User: The target is the PTS glucitol/sorbitol transporter subunit IIA from an unclassified Ligilactobacillus.

Target sequence: MKAVVKEIGSDALQQGDPFLVLFEEDAAPMLRQVAVLQQFIDRTPVTLQAGKQIMIGDQEYTITFIGPVANENLITIGHTVLVFDDVPAEPRHNGIYLTPKRIPRIEPGMTITYGEE

Starting minibinder: DEEDEEEEEEEIEEVNFKIEAIKEDFELIFRKLLRRLLRKKKRGDDEAAKEIIKSLNRMFQMLQNFMEKFEENGDPEKGEEAIREFYREFLRQ

Predicted starting complex, target first:
Amino acid sequence: MKAVVKEIGSDALQQGDPFLVLFEEDAAPMLRQVAVLQQFIDRTPVTLQAGKQIMIGDQEYTITFIGPVANENLITIGHTVLVFDDVPAEPRHNGIYLTPKRIPRIEPGMTITYGEE
Amino acid sequence: DEEDEEEEEEEIEEVNFKIEAIKEDFELIFRKLLRRLLRKKKRGDDEAAKEIIKSLNRMFQMLQNFMEKFEENGDPEKGEEAIREFYREFLRQ
């Protein structure tokens, strides 16, 4: 499952936030201001789980925890929350927690690959 | 019977996870938009601030309508329909 970054909202990454919110390219105008917009070029379904990888460009991340609705939301509506931080006691139900704890460099035209091993 | 009750409990749990995800998404987007609103007001960009306020009001209305539809039923299938309708409205413009 692979997407291309099409647009990055001016508030997609607010200072201190260890996460990115992603929607598909047709998101509502105000959501576009606070999110990364992606267009899927490969929608082959994937089952994400701890230990699987997400690639952002050539930046490799490993899933440490995935919320109970994260796979369904990614596949059905193209929406996810990528969290580059430790897994808290009560993780987000639609969150994908990743290591290392480094906010990725992200630019329009980069690919995001979900479930690369 | 016992098998039917267990299956219904699993469906309710799945719907509850999706409801929690909607609440979490709403809170996260609301906070991002609120931070953006405060910055626009501080910079005197009143037109941008008004547009953000309209978006926040619409978001609250959509969440309210969603919660009312869920409370009105209890049927997992109707709960899933309400969730799909919420995401369709929330993500689509």

Reply: Every effect described here rests on a computed assessment of a modelled interface, so neither structures nor outcomes are measured.

User: What does E to Q at position 20, in the binder's first helix, do?

Reply: Predicted binding is essentially unchanged, so the starting design remains the parent. Both side chains rest against target H93, which suggests that this contact does not need a negative charge.

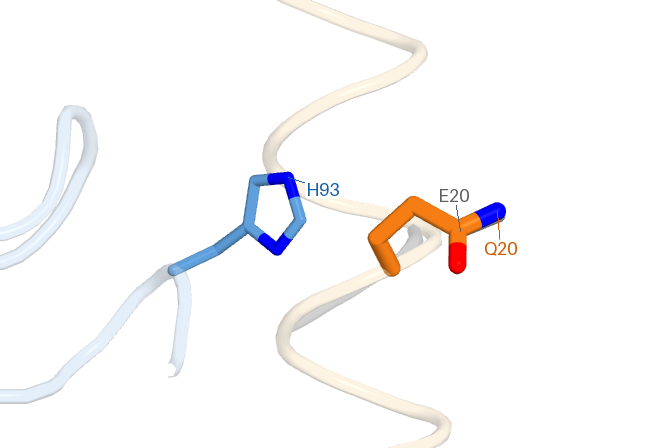
E to Q at position 20 beside target H93, with the old side chain gray, the new one orange and the target's residues blue. Each close-up shows one of several predicted models, with close polar atoms joined by dashes; the discussion ignores those that don't recur across predictions.

User: And E to S at position 51, in the second helix?

Reply: It ranks level with the parent and is not kept. Neither residue makes a lasting contact with the target. Elsewhere, binder K32 loses its salt bridge to target D17 at no apparent cost.

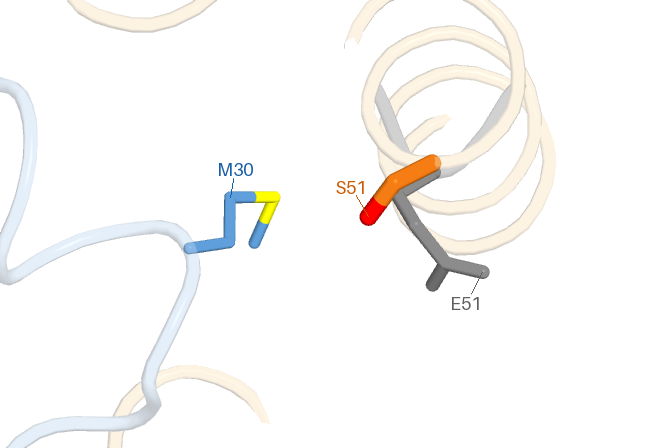
E to S at position 51, with target M30.

User: What about four first-helix mutations: E to W at position 24, L to Y at 28, R to L at 31 and L to I at 33?

Reply: Predicted affinity falls sharply. Binder E24 hydrogen-bonds to target R92 and H93, whereas tryptophan only packs against R92. Binder Y28 trades target V21 for V81, I33 adds target M30, and position 31 stays out of contact. The lost hydrogen bonds are a plausible cause, but no mutation is isolated.

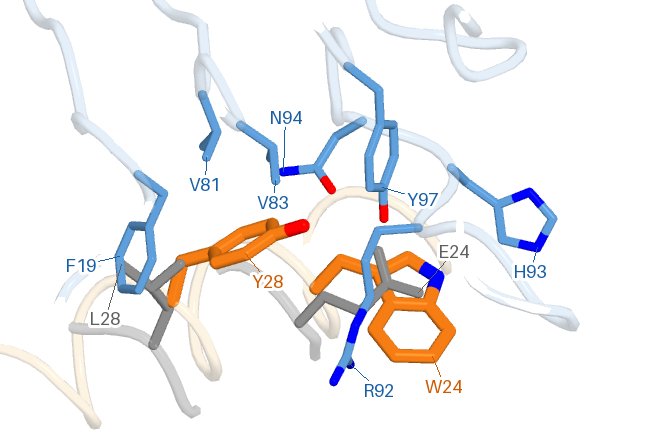
L to Y at position 28 and E to W at 24, with target F19, V81, R92 and H93.

User: How does K to T at position 32, in the same helix, fare?

Reply: It is a poorer predicted binder. The lysine hydrogen-bonds to the backbone of target D11 and A12, pairs with D17, and lies against Q14, F19 and V34. Threonine keeps only V34, probably because it is too short to reach the target's loop.

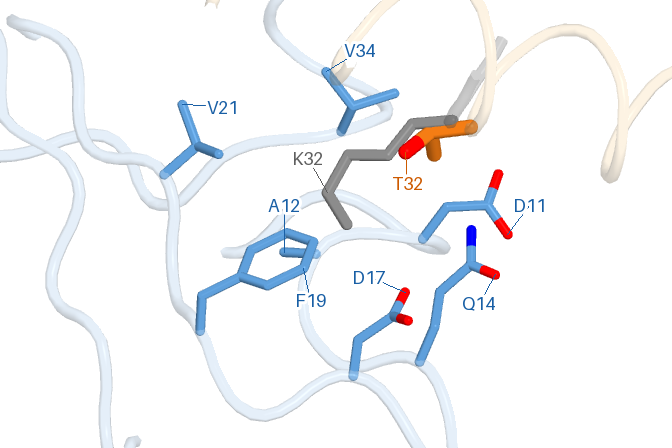
K to T at position 32, with target D11, A12, Q14, D17, F19 and V34.

User: Suppose we combine E to H at position 14, G to S at 74, Y to Q at 87 and R to K at 92?

Reply: This design ranks better and becomes the parent. In the first helix, H14 gains a hydrogen bond to target E72, replacing an acid that may have repelled it. In the third, K92 forms a salt bridge with target D26, which arginine only grazed, and Q87 preserves the contact with target I77. Binder loop position 74 stays out of contact. The new polar pairings may explain the gain, though neither is tested alone.

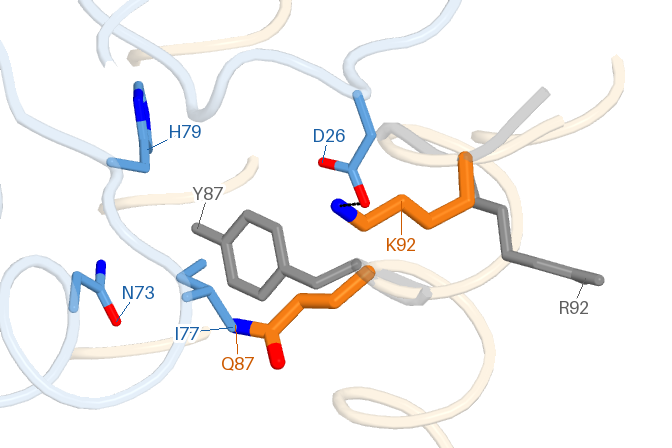
R to K at position 92 and Y to Q at 87, with target D26 and I77.

User: What happens with L to K at position 91, in the third helix?

Reply: The mutation is predicted to impair binding. Leucine packs against target F23 and I77, and its backbone hydrogen-bonds to that of A28. Lysine gives up all this for a salt bridge with target D26, apparently a poor trade for hydrophobic packing.

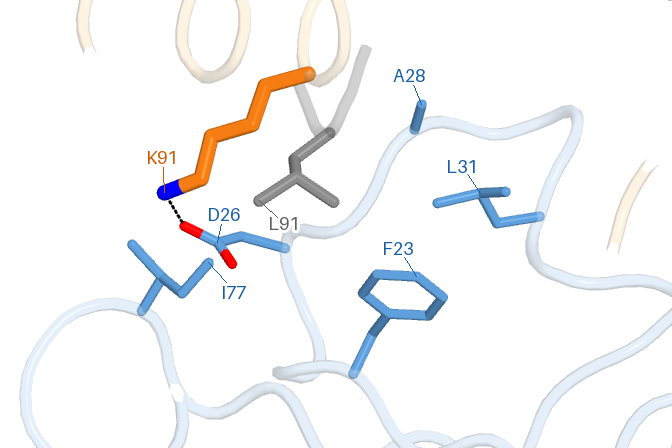
L to K at position 91, with target F23, D26, A28 and I77.

User: And reversing a first-helix charge, with R to D at position 39?

Reply: Predicted affinity holds steady, and the parent stays. The salt bridge to target D11 disappears but seems dispensable, perhaps because binder R36 also pairs with D11.

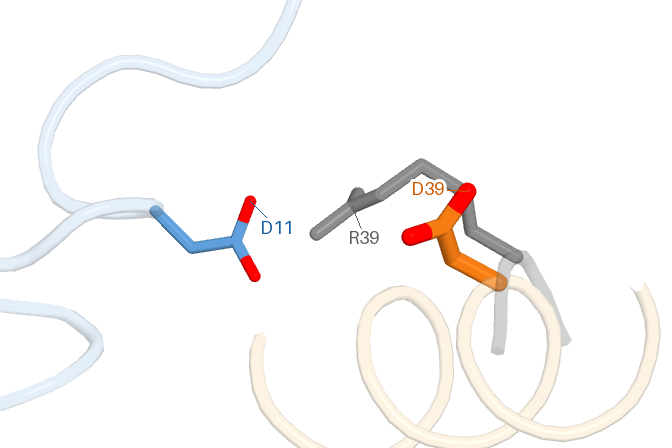
R to D at position 39, with target D11.

User: What about L to F at position 91?

Reply: It ranks about the same, so leucine stays. Phenylalanine preserves the contacts with target F23, I77 and A28 and also reaches H79. Taken with the lysine result, this suggests that hydrophobic character matters here more than extra bulk.

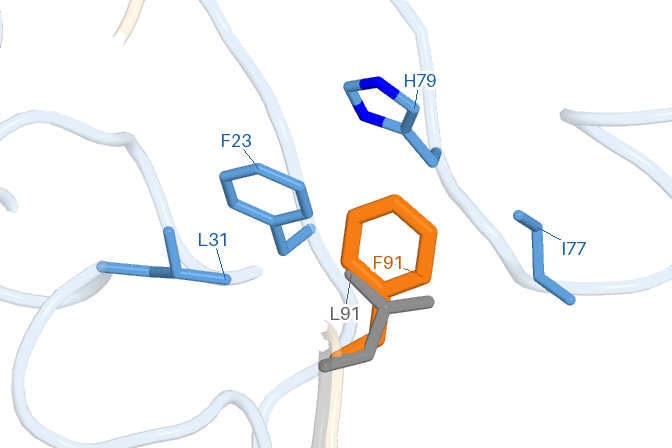
L to F at position 91, with target F23, I77 and H79.

User: How about D to L at position 25, I to M at 29, K to T at 32 and Q to S at 87?

Reply: This is a much poorer predicted binder. Binder L25 touches target F23 but cannot make aspartate's hydrogen bond to H79. Binder M29 trades target F23 for M30, T32 again lacks the loop hydrogen bonds, and S87 lets go of target I77. Threonine at 32 is already unfavorable alone, so it probably contributes, while the others' shares are unknown.

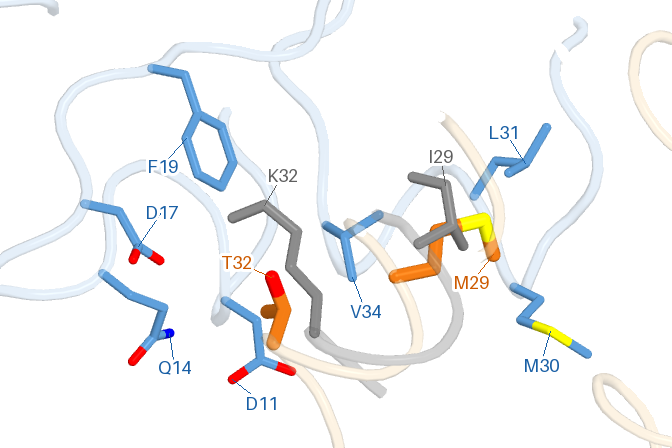
K to T at position 32 and I to M at 29, with target D11, Q14, M30, L31 and V34.

User: What follows from F to W at position 17, R to K at 35, R to N at 39 and F to D at 90?

Reply: The design ranks far worse. Binder W17 still meets target P68 and H93, and K35 still pairs with target D17. Binder N39 drops the seemingly dispensable salt bridge to target D11. In the third helix, aspartate at 90 loses phenylalanine's packing on target M30 and L31. A charge beside that hydrophobic patch is the likeliest cause, though it is not isolated.

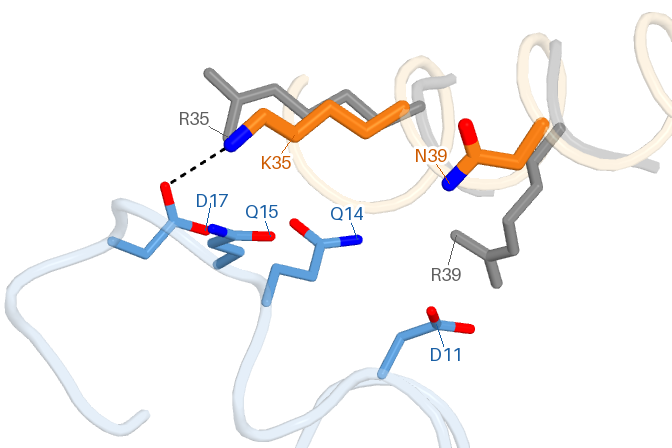
R to K at position 35 and R to N at 39, with target D11, Q14 and D17.

User: And A to G at position 21, in the first helix?

Reply: Predicted binding hardly moves, and the mutation is not kept. Alanine's methyl group rests on target H93, which glycine only brushes, so that small contact appears to matter little.

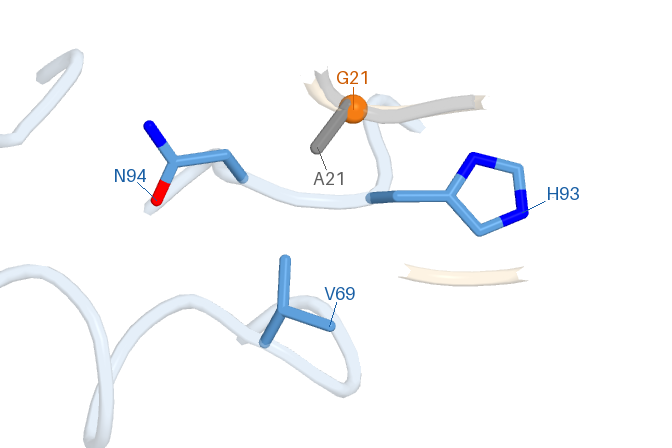
A to G at position 21, with target V69, H93 and N94.

User: What about A to T at position 21, M to W at 59, Q to S at 87 and F to E at 90?

Reply: Together they are predicted to impair binding severely. Binder T21 shifts from target H93 to V69 and N94, and W59, in the second helix, adds target L31 to its M30 contact. Binder S87 loses target I77, while E90 gives up the packing on target M30 and L31. An acid at 90 again accompanies a large drop, although other mutations could share the blame.

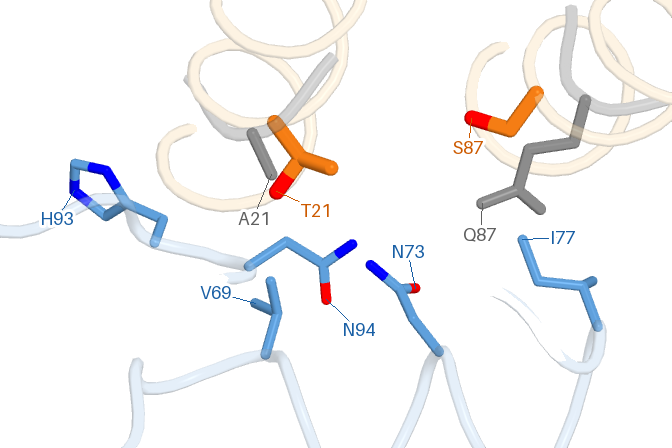
A to T at position 21 and Q to S at 87, with target V69, I77, H93 and N94.

User: How does K to V at position 32 compare?

Reply: Predicted affinity falls. Like threonine, valine touches only target V34 and loses the hydrogen bonds to D11, A12 and Q14. Polar or not, a short branched side chain seems unable to replace lysine's reach and terminal amine.

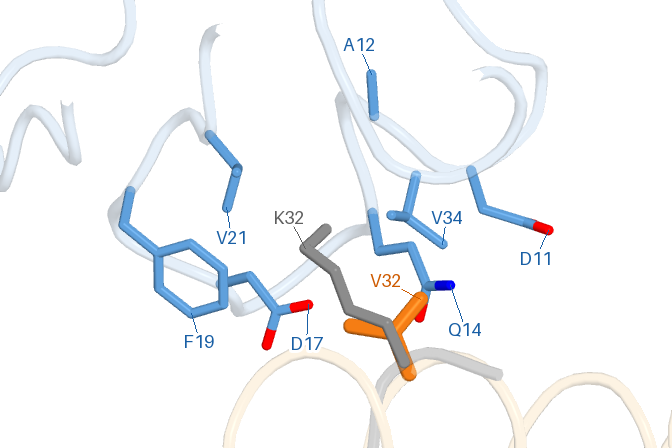
K to V at position 32, with target D11, A12, Q14, F19 and V34.

User: And F to Y at position 17, E to I at 20, D to E at 25 and R to N at 36, all in the first helix?

Reply: The result is a far poorer predicted binder. The first three keep their contacts with target P68, H93 and H79. Binder N36 hydrogen-bonds to target D11 and Q33, but lacks arginine's salt bridge to D11 and hydrogen bond to S10. That may contribute, yet the contacts do not clearly explain so large a drop.

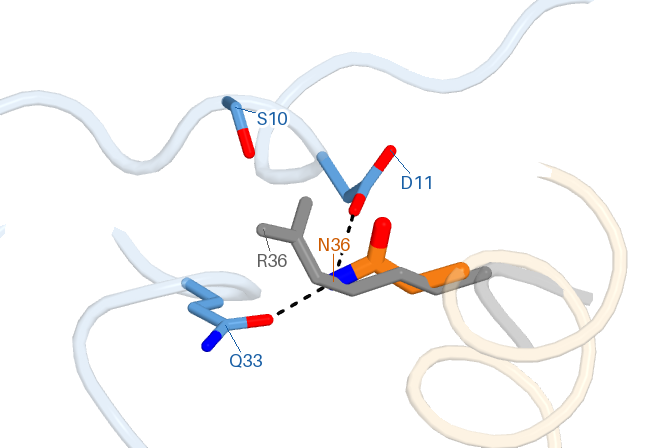
R to N at position 36, with target S10, D11 and Q33.

User: What about D to S at position 25, R to A at 31, L to F at 33 and R to F at 39?

Reply: This design ranks worse. Binder S25 keeps the hydrogen bond to target H79 but no longer packs against it, and F39 loses the salt bridge to target D11. Binder A31 removes a like charge near target R92, and F33 adds target M30, while binder S55 loses it. These mixed changes point to no single cause.

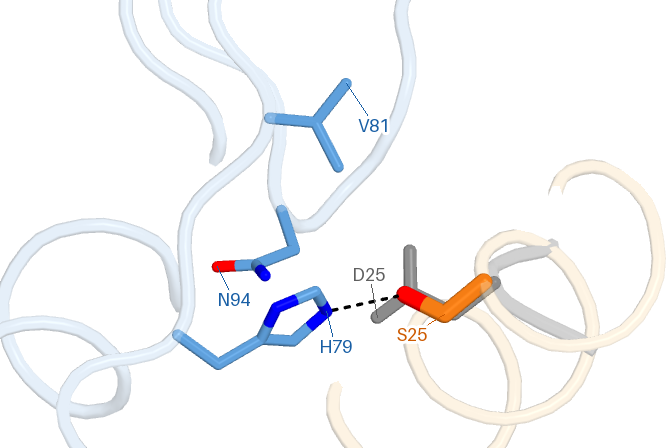
D to S at position 25, with target H79, V81 and N94.

User: What does S to Y at position 55, in the second helix, do?

Reply: It is predicted to improve binding and is carried forward. Serine touches only target M30, whereas tyrosine covers both M30 and L31. Binder I52 also comes into contact with M30 as binder M59 leaves it. The aromatic ring probably buries this hydrophobic patch more fully.

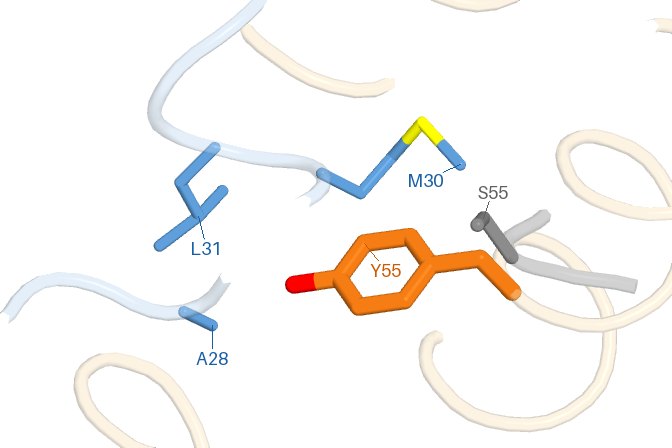
S to Y at position 55, with target A28, M30 and L31.

User: Which design ranks best overall?

Reply: The one with Y55, which also carries H14, S74, Q87 and K92. It ranks better than the start, and its interface is confidently predicted.

Final sequence: DEEDEEEEEEEIEHVNFKIEAIKEDFELIFRKLLRRLLRKKKRGDDEAAKEIIKYLNRMFQMLQNFMEKFEENSDPEKGEEAIREFQREFLKQ

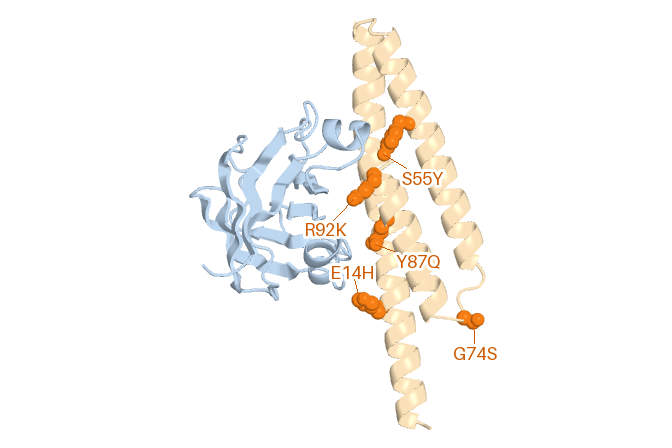
The final complex, with the target pale blue, the binder pale orange and the side chains that differ from the start as orange spheres.

User: What does this target want from a binder?

Reply: The predictions favor hydrophobic cover for two patches: tyrosine at binder position 55 over target M30 and L31, and leucine or phenylalanine at 91 against target F23 and I77. They also favor lysine at 32, reaching the backbone of target D11 and A12. Short branched residues at 32 and lysine at 91 lower predicted affinity.

Less certainly, since the evidence comes from combined mutations, they favor keeping binder F90 on target L31, E24 on target R92 and H93, D25 on target H79, and R36 on target D11. The same caution applies to binder H14 and K92, which pair with target E72 and D26. Binder positions 20, 21, 39 and 51 tolerate the single mutations tried, whereas an acid at 90, beside the target's hydrophobic patch, looks best avoided.